A nanobody against Phytoplasma translation initiation factor IF-3

The surface of IF-3 that this nanobody covered was built from strands, loops and a flanking helix, with hydrophobic patches set among charged side chains. Every structure and binding outcome here was a prediction from a modelled interface, not a measurement.

Target sequence: MYNENIPQGEYLVIDENGDKLGVLEKDKIIEMSEEKDTDIVMINPNSNPQVVRLINYSSFRYKHQKKLKEIKKKQSTVVVKEIRISPNIDANDLNVKIKRAFNFLKQGDKVKIIMRFKGRMITHSDLGKNIFDKITSDLKDLGNFDVAPKMVSNQMITVLSPKTK

Starting nanobody: QVQLQESGGGLVQAGGSLRLSCAVSGSILILDLVGWYRQAPGKQREFVASIADDGKLFYRDSVKGRFTISRDNAKNTVYLQMNSLKPEDTAVYYCNALRFPDRDGYNVNSYWGQGTQVTVSS

Co-folded model of the target and the binder:
């Protein structure tokens, strides 16, 4: 369903870039679509709240078909993003790394997190464990562990997969 | 699963104030939108306010200027400060949280609380 054929009611509106524009009534959404010269496409009619997107309809059909192909492909091949963390990382920098991991998981990518211990830093494995415990706690709602945090040689490594819907 | 628990509802005279709380189990950081809907008897549930993960605030026009939504990430809680309450604001207020596993909105995970009653007397 698209444009004036969508039912009367409130919809969460997402623009072409995926940015949220708020929950709006149909009449306001039509006004925005005319201003932006876009179509109104009902993405998920069974959700509550219902969601519409401001996007060109021809572009939507092409992207939808491409998305389905990517989903099939992801079942057999997986993009893994690597994040490196120092054992002496401060709290602000750690939060930045966690945010990057969070965004990768939200996009559907696996995340490999690596902490390298140089020289005698290996005696500080307790610091590494504490950092990985925080990462685990912060990301547990977005990801499942393919590899729980463990030491491999001089590196502490974990791998997270995005949670299945 | 994300679980939501509302609190702070009650009876208040017109012109009064209430603050609603929505406690989120687990981390609020995974949620793309957290906000409030309300439903008066015999009416459809309607949007009130929401706060996005990037900090954008959205309000229904009829509550703009009177209601303020805010988020405390450390407490995994979203607040709705309701000022200048009117009898028309009487409803059950529901917390809602949305998660978009992808940016395109093809999949939407939606979570609802049990609701808290707000009654505004004349």
């Amino acid at each position: 369903m698209y444009n004036e054929n969508i039912p009367q009611g409130e919809y969460l509106v997402i623009d072409e870039n995926g940015d949220k524009l708020g929950v709006l009534e149909k009449d306001k959404i039509i006004e925005m679509s005319e201003e932006k010269d876009t179509d109104i496409v009902m993405i998920n009619p069974n959700s509550n709240p219902q969601v519409v997107r401001l996007i060109n309809y021809s572009s939507f059909r092409y992207k939808h078909q491409k998305k389905l192909k990517e989903i099939k492909k992801k079942q057999s091949t997986v993009v893994v993003k690597e994040i490196r963390i120092s054992p002496n990382i401060d709290a602000n920098d750690l939060n930045v790394k966690i945010k990057r991991a969070f965004n990768f998981l939200k996009q559907g990518d696996k995340v490999k997190i690596i902490m390298r211990f140089k020289g005698r830093m290996i005696t500080h494995s307790d610091l590494g464990k504490n950092i990985f415990d925080k990462i685990t706690s912060d990301l547990k709602d977005l990801g499942n562990f393919d590899v729980a945090p463990k030491m491999v040689s001089n590196q502490m490594i974990t791998v997270l997969s995005p949670k299945t819907k | 699963q994300v679980q939501l628990q509302e609190s702070g509802g009650g009876l208040v005279q017109a012109g009064g104030s209430l603050r609603l709380s929505c406690a989120v189990s687990g981390s609020i950081l995974i949620l793309d939108l957290v906000g409030w809907y309300r439903q008066a008897p015999g009416k459809q549930r309607e949007f009130v306010a929401s706060i996005a993960d990037d900090g954008k605030l959205f309000y229904r026009d009829s509550v703009k200027g009177r209601f303020t939504i805010s988020r405390d990430n450390a407490k995994n809680t979203v607040y709705l400060q309701m000022n200048s309450l009117k009898p028309e604001d009487t409803a059950v207020y529901y917390c809602n949280a949305l998660r978009f596993p992808d940016r395109d909105g093809y999949n939407v995970n939606s979570y609802w609380g049990q609701g808290t009653q707000v009654t505004v007397s004349s």

Numbering ran sequentially along each chain. At the outset, the binder's Leu33, Phe58 and Phe100 gathered around target Lys20, while its Tyr106 lay against the helix.

1. Honestly, the mutant with Ser27→Trp, Tyr106→Ile and Ser110→Asn looked like a large step backward in predicted binding. In CDR3, Tyr106 had rested against target Phe60, His64 and Lys67, and Ser110 had hydrogen-bonded to the backbone of target Asn48. Ser27, in CDR1, had only grazed the surface. No reliable pose emerged, perhaps for want of the aromatic ring.

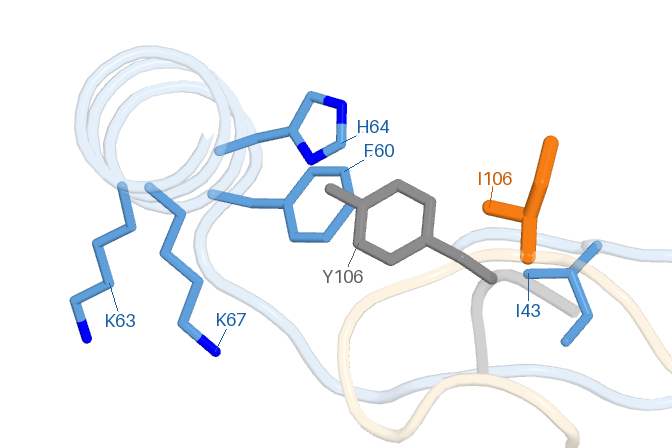
Tyr106→Ile near target Phe60, His64 and Lys67, with the old side chain gray, the new one orange and target residues blue. Only one of the repeated predictions is pictured each time, with dashes for its possible hydrogen bonds; the text counts only contacts that most of the models share.

2. Ile30→Lys with Gly105→Thr appeared to impair predicted binding. Ile30, in CDR1, had nestled against target Phe102 and Leu142, whereas the charged lysine found no lasting partner. Thr105, in CDR3, gained a backbone hydrogen bond to target Arg53, but the binder shifted and lost salt bridges to target Lys106 and Asp19.

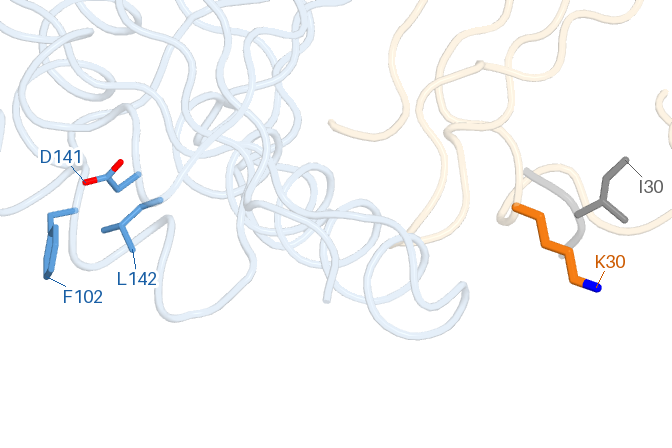
Ile30→Lys near target Phe102, Asp141 and Leu142.

3. With Ile30→Leu, Leu33→Gly and Phe100→Asp in place, predicted binding fell. Leu30 kept its hydrophobic partners, but Gly33 in CDR1 let go of target Leu12 and Lys20. In CDR3, Asp100 formed a salt bridge with target Lys20 while giving up target Leu12 and Ile14. The charge pair probably could not repay the lost nonpolar contact.

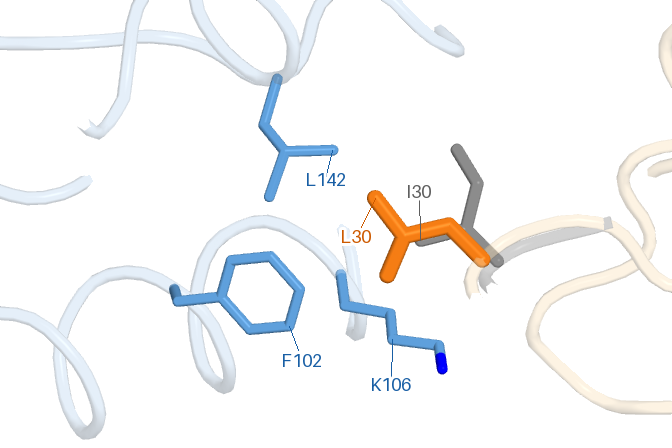
Ile30→Leu near target Phe102, Lys106 and Leu142, with the old binder laid onto the new pose.

4. Arg103→Pro with Asn107→Gly was predicted to be detrimental relative to the best design so far. Within CDR3, proline gave up a salt bridge to target Asp19 and a hydrogen bond to target Asn17, and glycine lost contact with target Lys165. The binder sat differently, possibly because proline restricts a backbone and glycine loosens it.

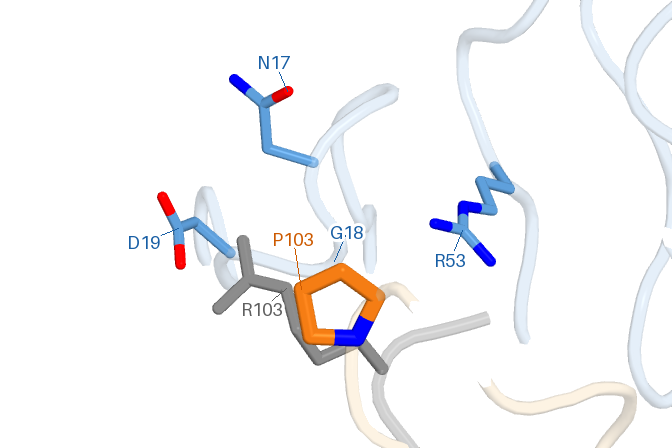
Arg103→Pro near target Asn17, Asp19 and Arg53.

5. For Ser27→Asp with Arg99→Lys, the computed binding outlook was roughly neutral. Ser27 had brushed target Asp138 and Asp141, and Arg99 in CDR3 had leaned on target Leu142. Neither replacement held a contact, and salt bridges to target Lys106 and Asp19 also lapsed, suggesting that these interactions mattered little.

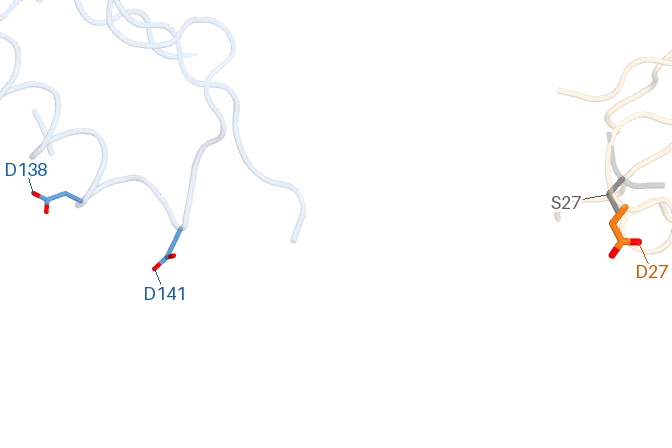
Ser27→Asp near target Asp138 and Asp141.

6. The binder with Ile30→Arg, Arg103→Pro and Asn107→Gly was expected to bind less avidly than the best design so far. Arg30 left the hydrophobic patch at target Phe102 and Leu142, and the CDR3 edits again gave up their bonds to target Asn17 and Asp19. Once more, the binder took a different pose.

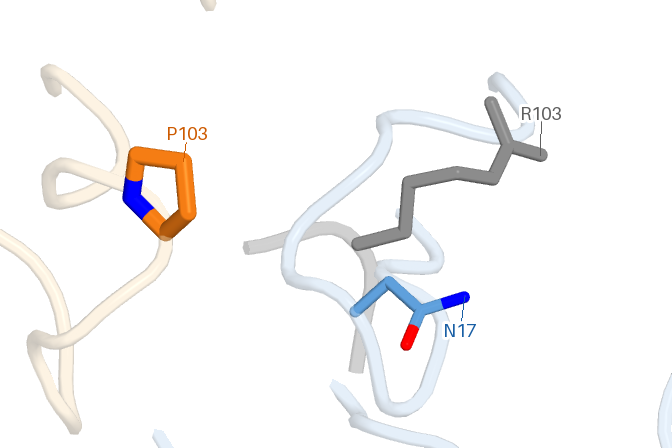
Arg103→Pro near target Asn17, with the old binder laid onto the new pose.

7. The mutant with Ile30→Arg, Pro101→Leu and Asn107→Pro looked like a step backward in the predictions. Arg30 again lacked a partner, while in CDR3 Leu101 skimmed target Gly18 and Pro107 met target Ile43. The binder's Tyr106 lost its backbone hydrogen bond to target Asn44, perhaps because the neighbouring proline constrained the loop.

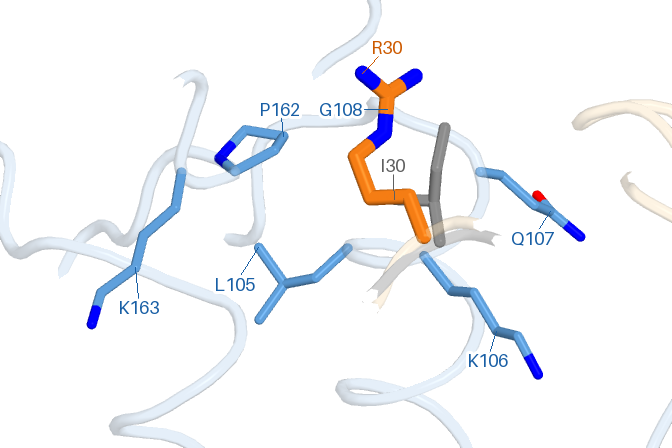
Ile30→Arg near target Leu105, Lys106 and Pro162, with the old binder laid onto the new pose.

8. Leu33→Tyr, Pro101→Leu and Tyr106→Phe together appeared to have little effect on predicted binding. Tyr33 kept target Leu12 and Lys20 and added Gly22, and Leu101 reached target Leu142. Lacking a hydroxyl, Phe106 lost the hydrogen bond to target His64, but its ring stayed against the helix. Gains and losses may have cancelled.

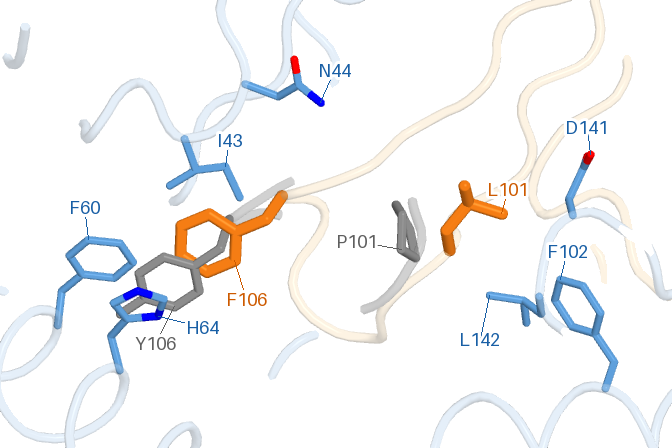
Tyr106→Phe and Pro101→Leu near target Phe60, His64 and Leu142.

9. With Pro101→Leu and Ser110→Asp in place, predicted binding rose. Asp110 kept the hydrogen bond to the backbone of target Asn48 and settled against target Ser47 and Asn48, while the binder's Asn96 gained a bond to the same backbone. Leu101 hardly touched the target, so the closer fit at this polar loop seemed the likelier cause, though neither edit was tested alone. Both were carried forward.

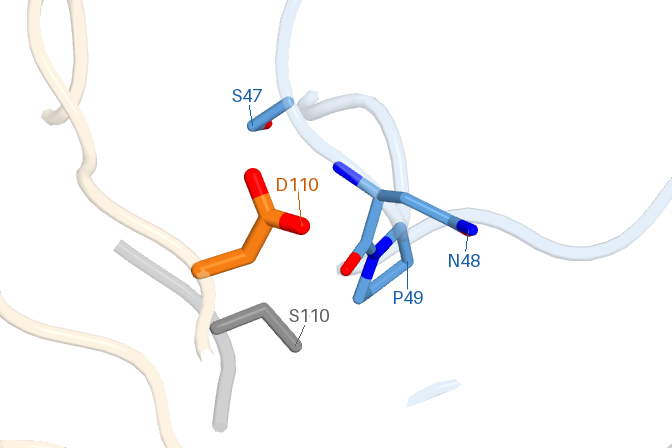
Ser110→Asp near target Ser47, Asn48 and Pro49.

10. Asp32→Gln, Asn107→Phe and Val108→Leu were together predicted to be strongly detrimental relative to the best design so far. Asp32, in CDR1, had paired with target Lys106, while in CDR3 Asn107 had grazed target Asn44 and Val108 had rested on target Ser47. Added bulk might have crowded the loop, but there was no dependable pose to show it.

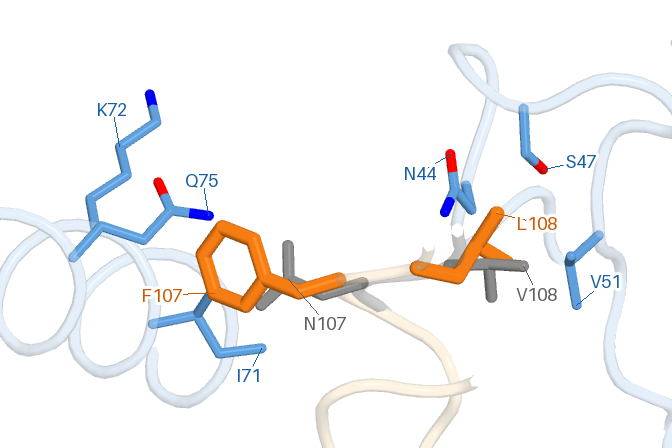
Asn107→Phe and Val108→Leu near target Asn44, Ser47 and Ile71, with the variant laid onto the earlier pose.

11. For Asp32→Leu, Lys56→Arg and Tyr106→Trp, the computed binding outlook was sharply negative. Leu32 traded the salt bridge with target Lys106 for contact with target Lys20, and Arg56 in CDR2 paired with target Glu10. Trp106 left target Ile43 and Asn44 for Arg53, Ile55, Phe60 and Lys63. These contacts belonged to a different pose, so the larger ring may not have fitted the original site.

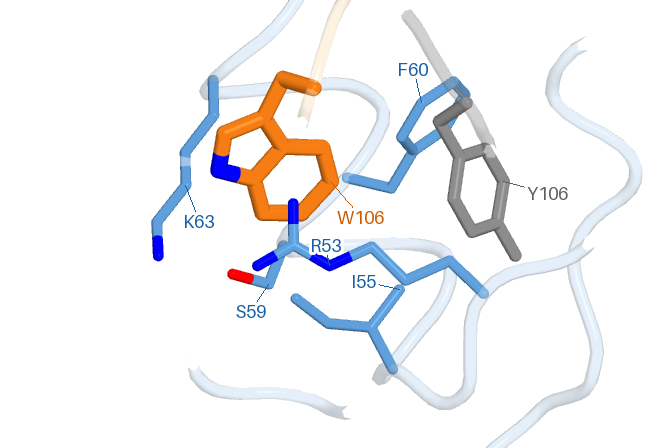
Tyr106→Trp near target Arg53, Ile55 and Phe60, with the old binder laid onto the new pose.

12. The binder with Leu29→Gly and Leu101→Ile was expected to bind far less avidly than the best design so far. Leu29, in CDR1, had made no lasting contact, and Leu101 had only skimmed target Lys106, yet no convincing pose remained. The contacts did not explain this, although loop shape might have changed.

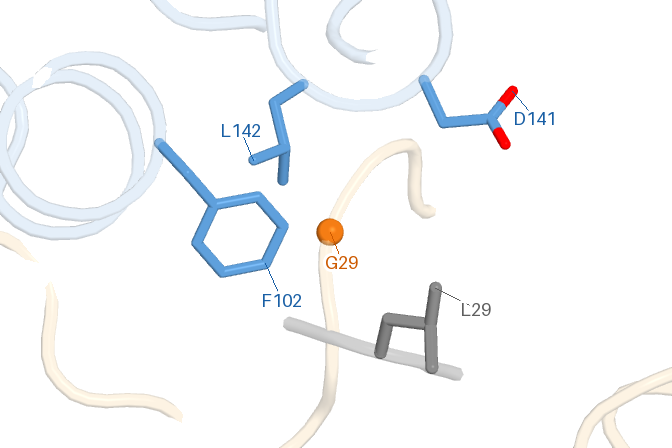
Leu29→Gly near target Phe102, Asp141 and Leu142, with the variant laid onto the earlier pose.

13. Frankly, the mutant with Phe58→Trp, Phe100→Gln and Tyr106→Asn looked like a major setback for predicted binding. Phe58, in CDR2, had lain along target Lys20, Leu21 and Gly22. Phe100 had covered target Leu12 and Ile14, and Tyr106 target Ile43. The binder could not be placed reliably, plausibly because polar amides made poor substitutes for rings on hydrophobic patches.

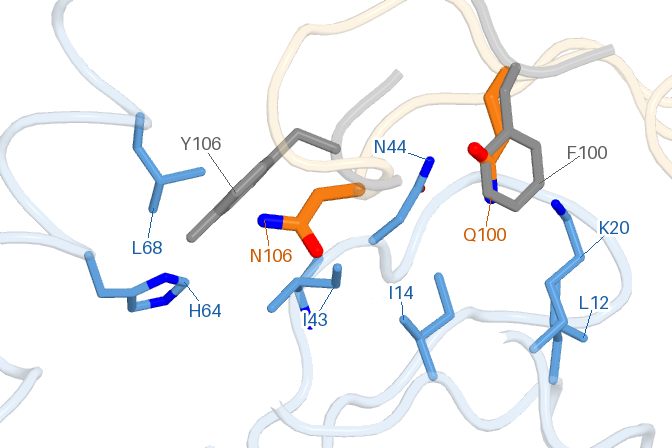
Phe100→Gln and Tyr106→Asn near target Leu12, Ile14 and Ile43, with the variant laid onto the earlier pose.

14. Ile30→Asp with Leu98→Asp appeared to impair predicted binding severely. By now Ile30 had no stable partner, but Leu98 in CDR3 had sat against target Pro49. No clear pose emerged, and burying a charge against that nonpolar ring would probably have been costly.

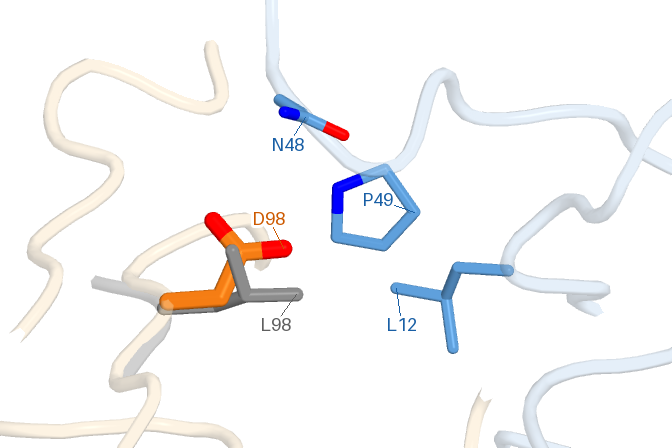
Leu98→Asp near target Leu12, Asn48 and Pro49, with the variant laid onto the earlier pose.

15. With Leu98→Gln, Tyr106→Ser and Asn107→Met in place, predicted binding fell steeply. Asn107 had made only glancing contact, whereas Leu98 had covered target Pro49 and Tyr106 target Ile43. Losing that hydrophobic cover may explain why the variant had no trustworthy pose.

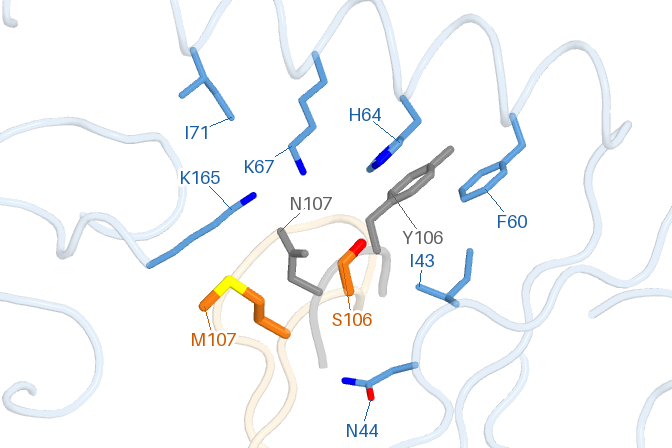
Tyr106→Ser and Asn107→Met near target Ile43, Asn44 and His64.

16. Asp32→Asn, Asn107→Glu and Val108→Ile were together predicted to be beneficial relative to the best design so far. Glu107 reached the target helix, lying against Ile71 and forming a salt bridge with Lys74. Ile108 stayed on target Ser47, and the binder's Gly105 gained a backbone hydrogen bond to target Asn44. These gains apparently outweighed the loss of Asp32's salt bridge and of the bonds from binder Asn96 and Asp110 to target Asn48. All three edits were carried forward.

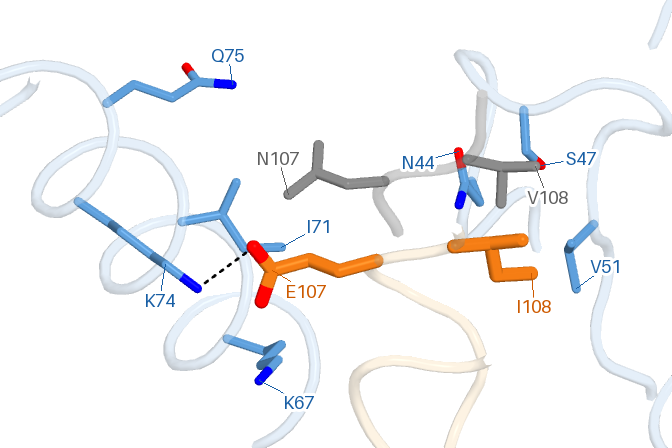
Asn107→Glu and Val108→Ile near target Ser47, Ile71 and Lys74.

17. For Lys56→Glu with Tyr111→Phe, the computed binding outlook was strongly negative. Lys56 had just brushed target Asp19 and Lys20, and Tyr111 in CDR3 had held no contact. Repulsion from target Asp19 was conceivable, but with no reliable pose, the contacts left the result unexplained.

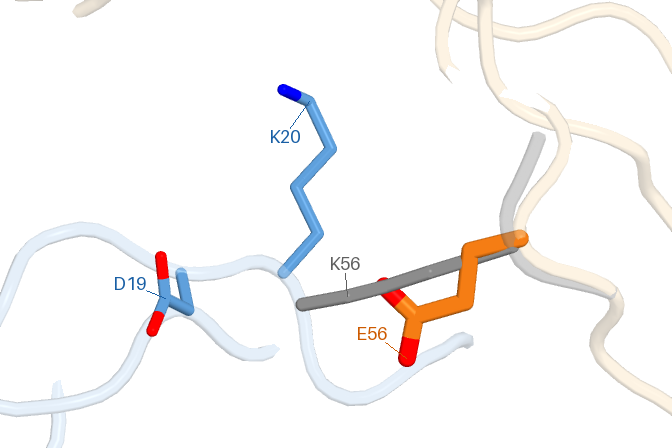
Lys56→Glu near target Asp19 and Lys20, with the variant laid onto the earlier pose.

18. The binder with Leu33→Trp and Glu107→Asp was expected to bind less avidly than the best design so far. Trp33 spread onto target Gly22 and Val23, but the binder's Phe100 lost target Ile14. Asp107 kept the charge yet no longer reached target Ile71 or Lys74, suggesting that side-chain length mattered, though either edit could have contributed.

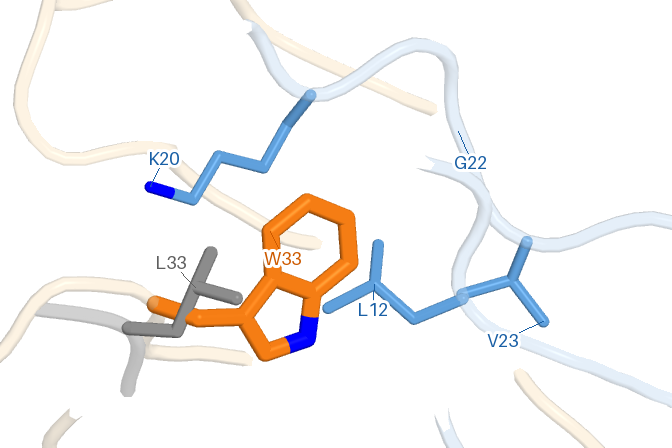
Leu33→Trp near target Leu12, Lys20, Gly22 and Val23.

The best design overall was variant 16, carrying Asp32→Asn, Pro101→Leu, Asn107→Glu, Val108→Ile and Ser110→Asp. It was predicted to bind far better than the start, with moderate confidence in its modelled interface.

Final nanobody: QVQLQESGGGLVQAGGSLRLSCAVSGSILILNLVGWYRQAPGKQREFVASIADDGKLFYRDSVKGRFTISRDNAKNTVYLQMNSLKPEDTAVYYCNALRFLDRDGYEINDYWGQGTQVTVSS

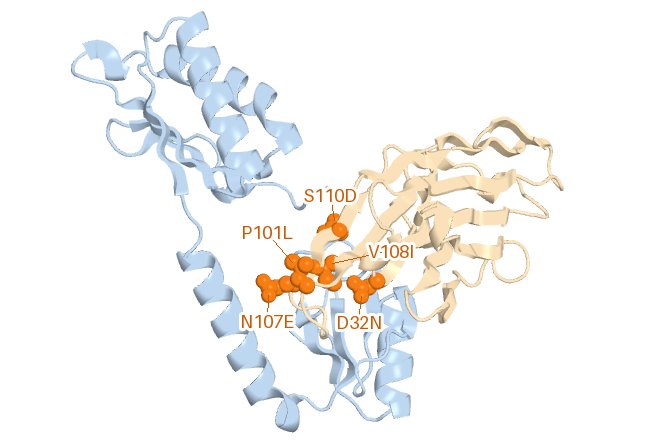
The whole final complex, with the target pale blue, the binder pale orange and side chains that differ from the start as orange spheres.

So what did this target want? The predictions favored hydrophobic side chains on its strands and loops: binder Leu33 and Phe100 over target Leu12, binder Phe58 along target Lys20 to Gly22, and binder Leu98 on target Pro49. Against the helix they favored tyrosine at binder position 106, with phenylalanine apparently tolerated, and a glutamate at 107 long enough to reach target Lys74. Binder Ile108 and Asp110 fitted the loop at target Ser47 and Asn48, while binder Arg60 and Asp104 paired with target Glu10 and Arg53. Because edits came in groups, the cautions remained inferences: the predictions favored avoiding polar replacements at binder positions 98 and 100, removal or enlargement of the ring at 106, and new glycines or prolines in the binding loops.